# Fitting a minibinder to a Flavobacteriales IPExxxVDY family protein

A tryptophan on a helix, one turn along from a tyrosine, marked the binding site on this target, an IPExxxVDY family protein from Flavobacteriales. The binder was a miniprotein of 65 residues.

Target sequence: MKTHHTLHCTQEYEFITLAINSHSRGYKLCWNLNKSLGLSFKMTDNHIISKELIFTRYEAKDDDGRSFNLLPNLSKKGYLIPSQSRINYFLLINNSNWDNIKDKFLSKLRAINDILLVRELDVEKIKNSDRLIIYDKKN

Starting binder sequence: MSEDFRDMSPEERKEVFKEAAEELKKESGGPVTVEEFVEFMQIFPPENNKSEFAKGLKILKKLNQ

Here is the predicted structure of the unmutated complex.
């Protein structure tokens, strides 16, 4: 039963943001993520904030339509989220069923040798968190 | 070194494939199969660049000797 309507449309996906500390390069991290989680992360179109702030993006989708995106926090010209400069990667999960899968998912992530730390971020408390929004040009 | 494979020089790309083949060999405890290495190479964009995949396979062949 609804009490209010929001005018905000669903074009901006609600997503879960995981902070990952790893010294591995993105492609090696993706390889280990694919093996451990059974996913198919692949390098795709860059995540562009500006002409100078361009970040390599890896994307995976599973059979249930869950989407996953891996973004480094550091590029050639600066940070995606500068207030969080100690974070190496963000794993973005567009999955409304997160509460049911998160314990198993996090347990698998934490078992990967080149992942030093994983934690869920409260993006509402993070400056520039709008930079984590990924727009899908298809459709 | 760039994180983006597309911005790498040919020498940097060769180092990426060499590093990956060495890591896969270490994990398997033996020769890395072409299938395993092709799965790794699928992480990189398919820019219709058969020559990059062929270079990677040559590196793998040498490592497996």

All structures and outcomes here were computed from a model, and none was verified by measurement.

At the start, the binder's first two helices lay against the target helix bearing Tyr27, Lys28, Trp31 and Lys35, while its N-terminal loop reached the target's Arg25, Met43, Thr44 and Asn46. Each step made one or more substitutions in the template, meaning the best binder so far, and was judged against it.

## 1. I43E

The binder's Ile43, in helix 2, rested against target Tyr27, Cys30, Trp31 and Tyr58 and shared a backbone hydrogen bond with target Met43. Glutamate here was predicted to impair binding. The variant could not be placed reliably on the target, probably because a charged group is costly to bury among aromatic and sulfur-containing side chains.

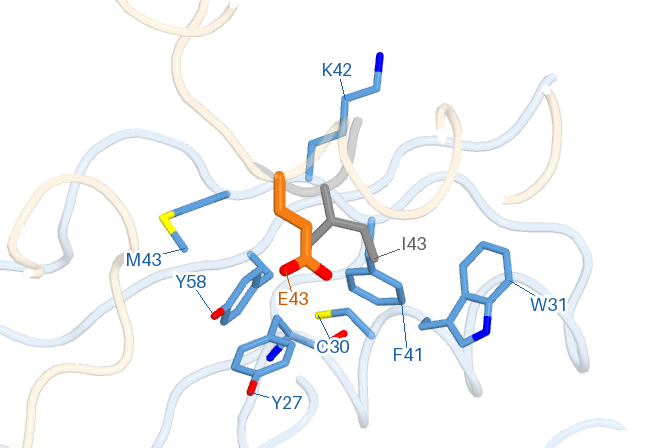
I43E laid onto the earlier pose, with the old side chain gray, the new one orange, and target residues including Tyr27, Trp31 and Tyr58 blue. Each close-up shows one of several predicted models, with close polar atoms joined by dashes; the text counts only contacts that most of the models share.

## 2. E3Q+F5L+F44V

In the binder's N-terminal loop, Glu3 touched target Arg25 and Gly26, and Phe5 touched target Met43. Phe44, in binder helix 2, met target Tyr27 and Met43. The combination was far inferior by the score and gave no dependable complex. Shrinking both aromatic side chains may have removed needed packing, although no single substitution could be blamed.

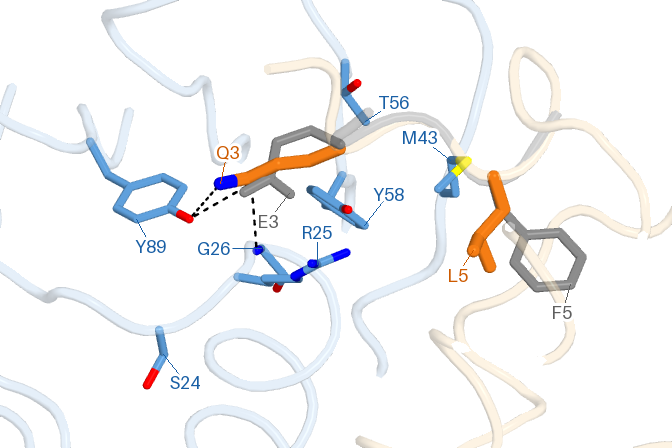
E3Q and F5L beside target Arg25, Gly26 and Met43.

## 3. A20V

Ala20, in binder helix 1, had no lasting contact with the target. With valine, the design was predicted to bind better, and it became the template. Val20 made no lasting contact either, but binder Glu19 gained packing against target Tyr27, while binder Glu23 lost its packing against target Lys28. The larger side chain may have acted indirectly, by adjusting how helix 1 sat.

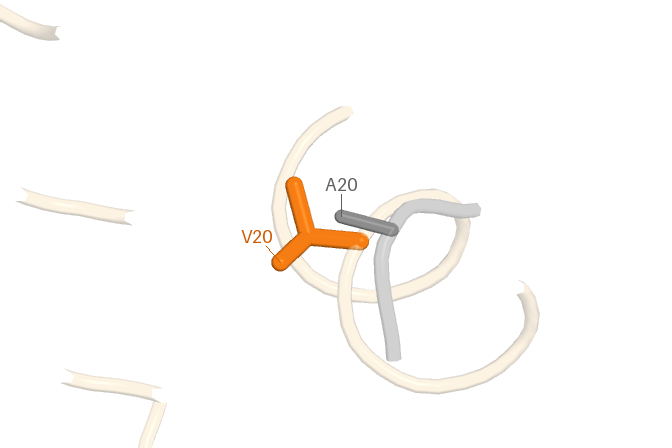
A20V, with no target residue near enough to be drawn.

## 4. M1L

The binder's first residue, Met1, lay against target Arg25. Leucine made the design less likely to bind, by the model. Leu1 kept that packing and added a backbone hydrogen bond to the arginine, and binder Asp7 formed a salt bridge with target Lys76. However, binder Glu19 lost its hold on target Tyr27, which may have outweighed these gains.

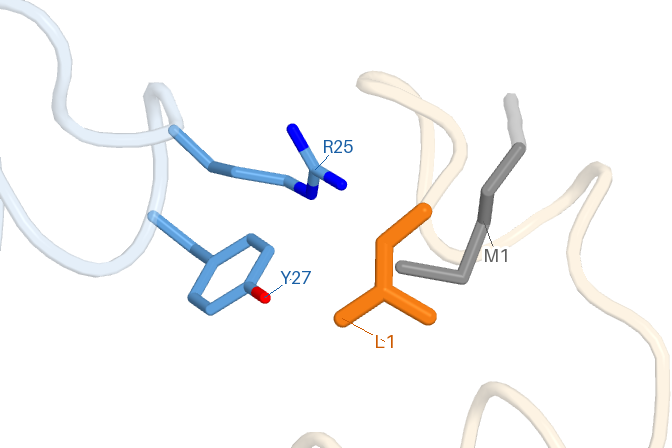
M1L with target Arg25 and Tyr27.

## 5. D4N

In the template, the binder's loop residue Asp4 only grazed target Met43, Asn46 and Thr56. Its neutral counterpart, asparagine, was predicted to be harmful. Asn4 hydrogen-bonded to target Asn46 and, through backbone, to Thr56, but binder Arg6 lost its own bond to that Asn46. The missing negative charge or this exchange of partners could have been responsible.

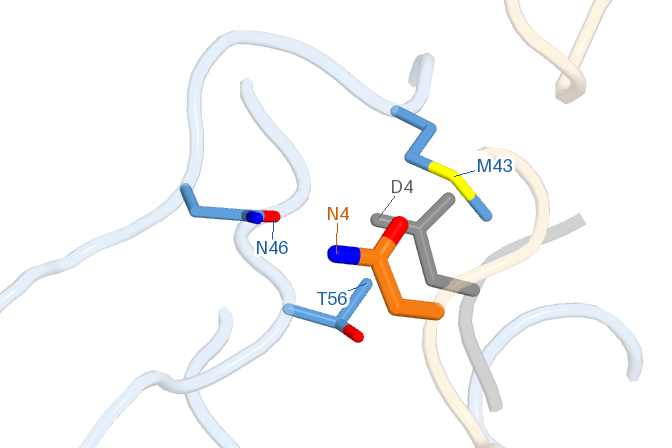
D4N near target Met43, Asn46 and Thr56.

## 6. M1L+E3D+Q42A

Binder Met1 and Glu3 both leaned on target Arg25, with Glu3 also forming a salt bridge to it and a hydrogen bond to the backbone of target Gly26. Gln42, in binder helix 2, brushed target Lys42. The variant was predicted to bind far worse.

Leu1 hardly reached the arginine, Asp3 kept only the packing, and binder Glu19 and Ile43 lost contact with target Tyr27. Since M1L alone had cost less, the other substitutions seemed to add harm in this setting.

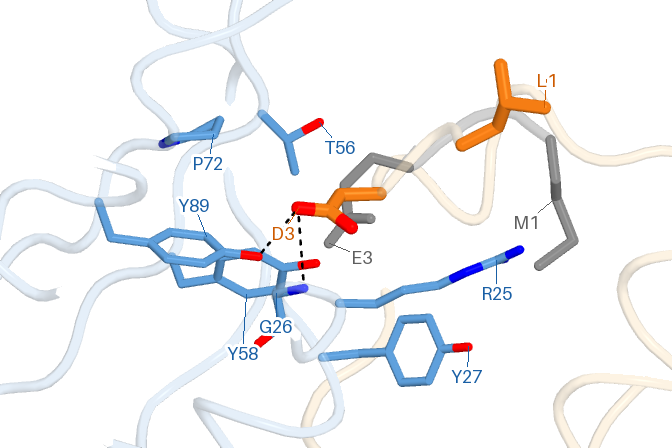
E3D and M1L around target Arg25, Gly26 and Tyr27.

## 7. M1W

Tryptophan replaced binder Met1, the neighbor of target Arg25. By the score, the result was far inferior. Trp1 touched target Leu74 as well as Arg25, while binder Glu19 stopped packing against target Tyr27. As with leucine, added contact brought no benefit, suggesting that slender, flexible methionine fitted better than a branched or bulky group.

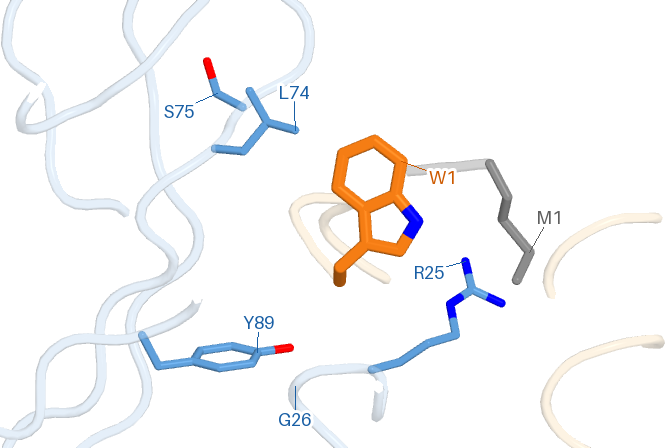
M1W, with the old binder laid onto the new pose, near target Arg25 and Leu74.

## 8. F5Y

The ring of binder Phe5 sat against target Met43, and tyrosine added just a hydroxyl to it. This was predicted to impair binding severely. Tyr5 made only glancing contact with the methionine, and binder Glu19 lost its packing with target Tyr27. The hydroxyl may have lacked room or a polar partner, though the contacts hardly explained so large an effect.

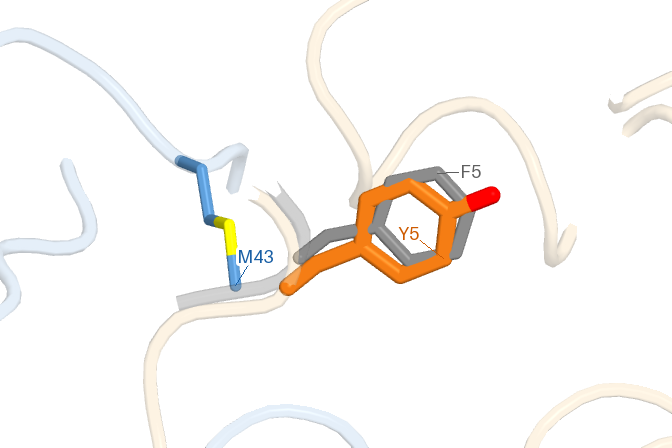
F5Y next to target Met43.

## 9. R6M+F40L+I43V

The binder's loop residue Arg6 lay along target Met43 and hydrogen-bonded to target Asn46 and the Thr44 backbone. In binder helix 2, Phe40 and Ile43 both met target Tyr27 and Trp31. Together, the substitutions were predicted to be harmful.

Leu40 and Val43 kept their predecessors' partners, whereas Met6 offered only packing, against target Met43 and Thr44. Binder Val16 and Glu19 also left target Tyr27. Lost hydrogen bonds and a looser fit of the smaller side chains were both plausible causes.

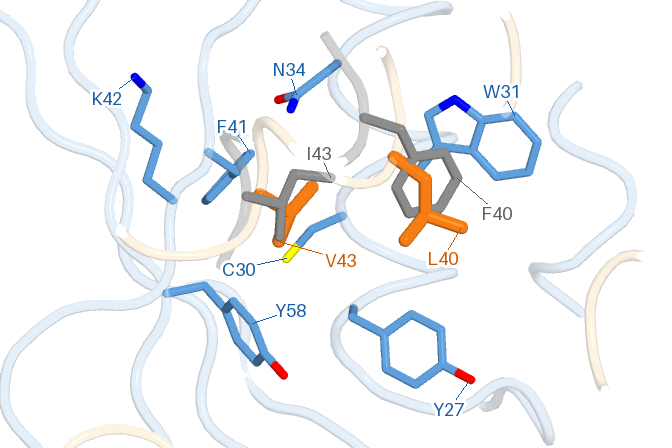
I43V and F40L facing target Tyr27, Cys30, Trp31 and Tyr58.

## 10. F5V

Valine took the place of binder Phe5, which touched target Met43. The model rated this design much less likely to bind and found no trustworthy placement for it. Valine is hydrophobic but short and branched, so this result and the tyrosine result together suggested a need for phenylalanine's particular size and shape.

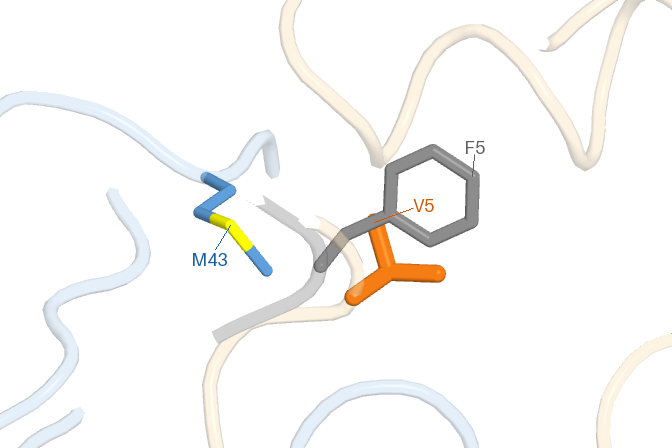
F5V alongside target Met43.

## 11. F5W+R6T+I43Y

Binder Phe5 and Arg6 both contacted target Met43, and binder Ile43 sat among target Tyr27, Cys30, Trp31 and Tyr58. The altered design was predicted to bind much worse.

The binder shifted, leaving Trp5 and Thr6 without stable target contacts. Its Tyr43 hydrogen-bonded to target Asn34 but lost target Tyr58 and the backbone bond to target Met43. The ring may have been too large for that spot, although the loop substitutions could also have driven the shift.

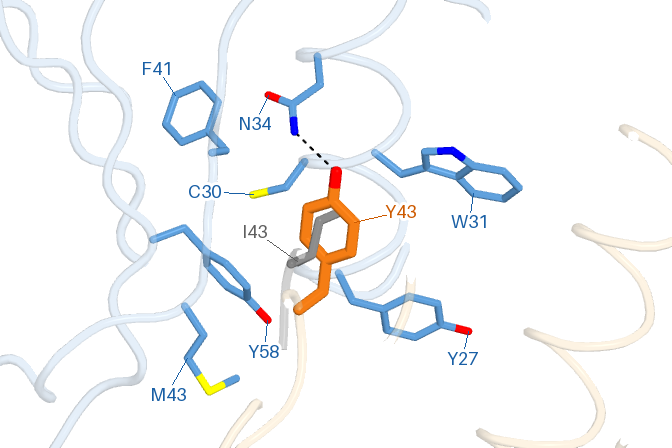
I43Y among target Tyr27, Cys30, Trp31 and Asn34.

## 12. E23R+E39Y+F44W

Glu23, in binder helix 1, formed a salt bridge with target Lys28. In binder helix 2, Glu39 touched target Trp31 and Phe44 touched target Tyr27. This set was far inferior by the score, and no reliable binding position emerged. Arginine facing a lysine could have been repelled, and the larger rings could have crowded the interface, but these effects were not separated.

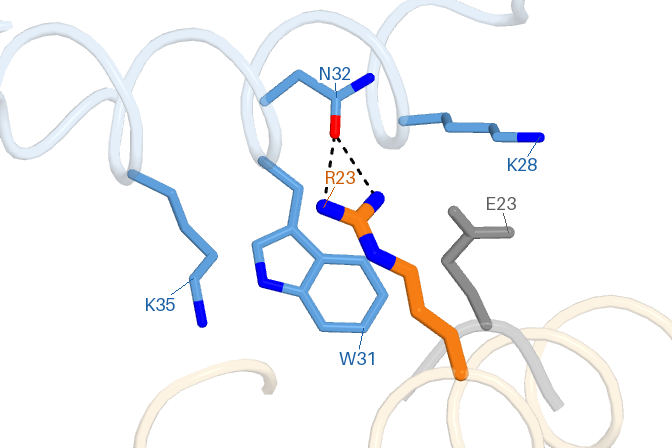
E23R opposite target Lys28, Trp31, Asn32 and Lys35.

## 13. E3I

Binder Glu3 paired with the charge of target Arg25 and bonded to the backbone of target Gly26. Isoleucine in its place was predicted to impair binding. Ile3 merely skimmed target Arg25 and Thr56, and new packing elsewhere, including binder Met1 against target Leu74, did not compensate. The likely cost was the loss of polar interactions that a hydrocarbon side chain cannot make.

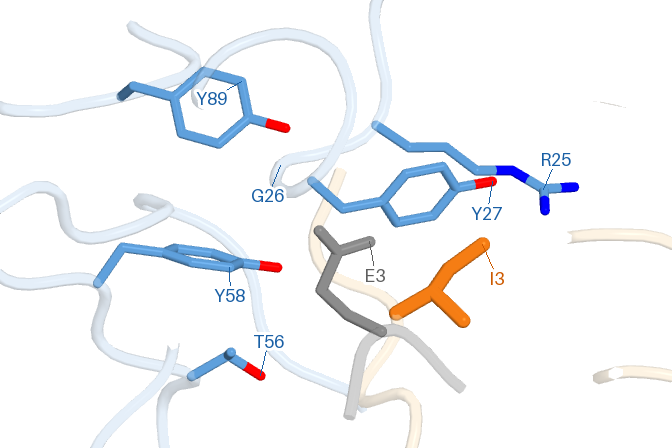
E3I near target Arg25, Gly26 and Thr56.

## 14. R6F+E27H+I43Y

Binder Arg6 hydrogen-bonded to target Thr44 and Asn46. Glu27, in binder helix 1, engaged target Trp31 and formed a salt bridge with target Lys35, while binder Ile43 filled the patch beside that tryptophan. Replacing them made binding far less likely, by the model. The complex was too uncertain to read. Lost polar pairings or an oversized Tyr43 might each have contributed.

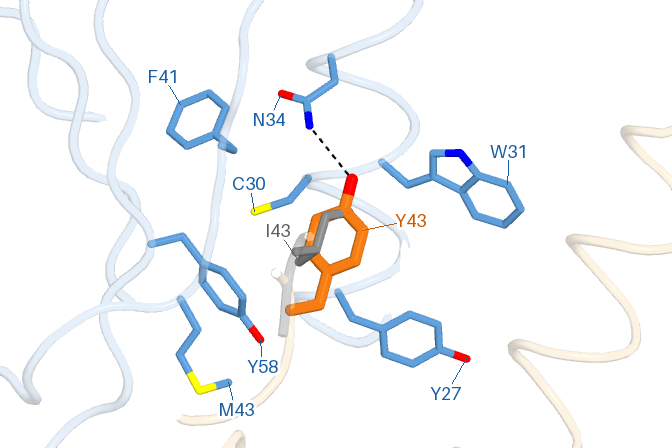
I43Y with target Tyr27, Trp31, Met43 and Tyr58.

## 15. E3D+Q42A+P45L

Binder Glu3 held target Arg25 and Gly26, and binder Gln42 lightly touched target Lys42. Pro45, in the loop after binder helix 2, rested on target Met43. The combination was predicted to improve binding and became the template.

Asp3 and Ala42 made only faint target contacts, and Leu45 had no persistent one. Elsewhere, binder Glu23 and Phe40 gained packing against target Lys28, binder Glu47 formed a salt bridge with target Lys42, and binder Phe5 left target Met43. Because E3D+Q42A had fared poorly alongside M1L, one possibility was that removing the proline let its loop settle more favorably, but P45L was never tried alone.

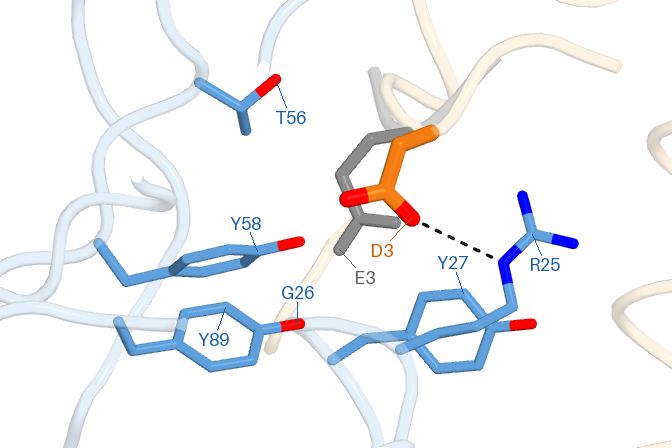
E3D beside target Arg25, Gly26, Thr56 and Tyr58.

## 16. L63F

Leu63, in binder helix 3, made no sustained contact with the target. Phenylalanine was superior by the score and was carried into the template. Phe63 did not engage the target either, so the contacts left the gain unexplained. Better packing within the binder was one possible reason.

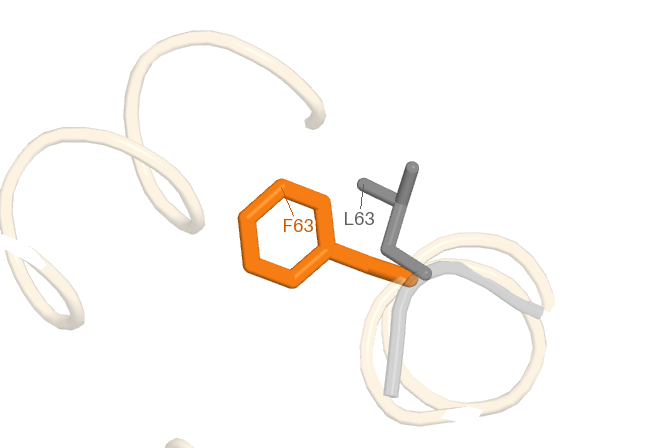
L63F, with no target residue within drawing distance.

## 17. F44D

The ring of Phe44, in binder helix 2, lay against target Tyr27. Aspartate there was predicted to be very harmful, and the model could not settle on a bound arrangement. A short, charged side chain probably could not replace the ring's nonpolar packing, much as glutamate had not replaced the neighboring isoleucine.

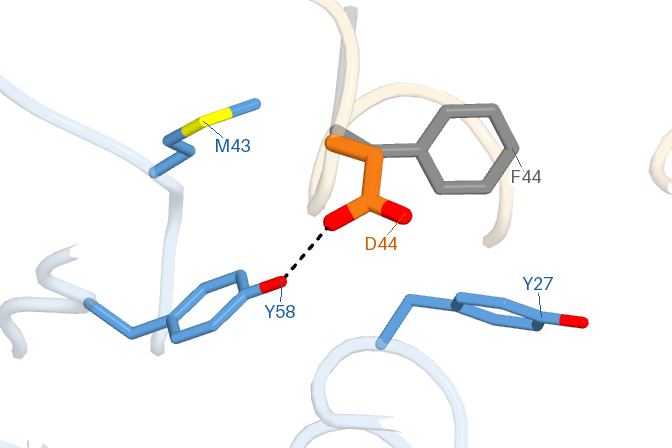
F44D facing target Tyr27, Met43 and Tyr58.

## 18. D4T

In this template, binder Asp4 hydrogen-bonded to target Thr56. The threonine variant was predicted to bind worse. Thr4 kept that bond and no other contact changed, so the contacts offered no explanation. As with asparagine, losing the negative charge may have mattered, since the site was rich in basic residues.

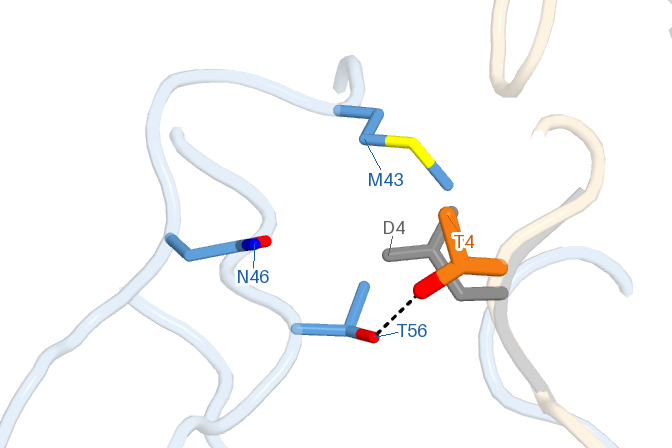
D4T with target Met43, Asn46 and Thr56.

## 19. D4F

Phenylalanine replaced binder Asp4, the hydrogen-bond partner of target Thr56. The design was inferior by the score, and the template stayed unchanged. Phe4 settled against target Tyr27 and Met43, while binder Arg6 lost its contacts with target Met43, Thr44 and Asn46. The ring appeared to displace the arginine, and like the other substitutions at this position it removed a negative charge.

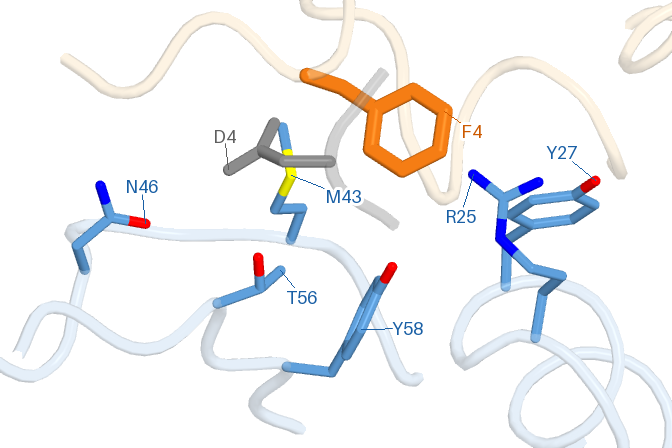
D4F among target Tyr27, Met43, Asn46 and Thr56.

## The final design

The best design overall came from step 16 and carried E3D+A20V+Q42A+P45L+L63F. It was far superior to the starting binder by the score, and its interface was predicted with confidence.

Final binder sequence: MSDDFRDMSPEERKEVFKEVAEELKKESGGPVTVEEFVEFMAIFLPENNKSEFAKGLKILKKFNQ

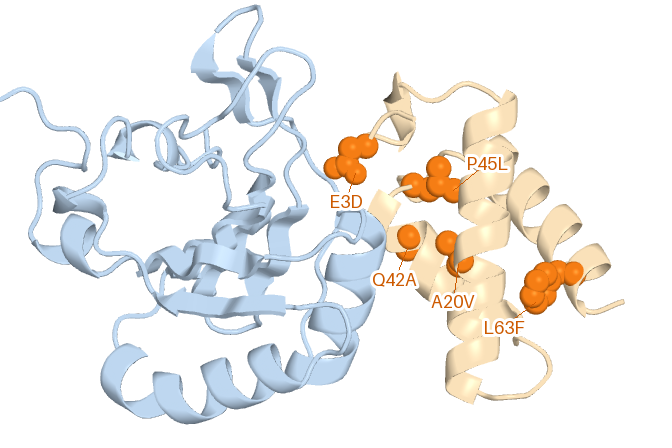
The whole final complex, with the target pale blue, the binder pale orange, and side chains that differ from the start as orange spheres.

## What the predictions favored for this target

The predictions favored a hydrophobic center against target Tyr27 and Trp31, supplied by binder Phe40, Ile43 and Phe44 and flanked by binder Val16 and Leu24. The isoleucine also reached target Cys30 and Tyr58 and paired its backbone with target Met43. Acidic side chains at binder positions 43 and 44 were disfavored. So were smaller or larger uncharged ones, although those were tried only in combinations.

Around that center, the preferred design kept glutamates: binder Glu19 for target Tyr27, binder Glu23 for target Lys28, and binder Glu27 for target Trp31 and Lys35. None of these was tested alone.

In the binder's N-terminal loop, the model preferred methionine at position 1, aspartate at 4 and phenylalanine at 5, the last perhaps for shaping the binder, since it ended without a firm target contact. Position 3 stayed acidic, and Arg6 supplied hydrogen bonds to target Thr44 and Asn46.

Overall, the predictions argued against replacing these residues merely to add contacts. The substitutions carried forward had little or no direct contact with the target, which favored preserving the hydrophobic center and its polar rim while varying the positions that support them.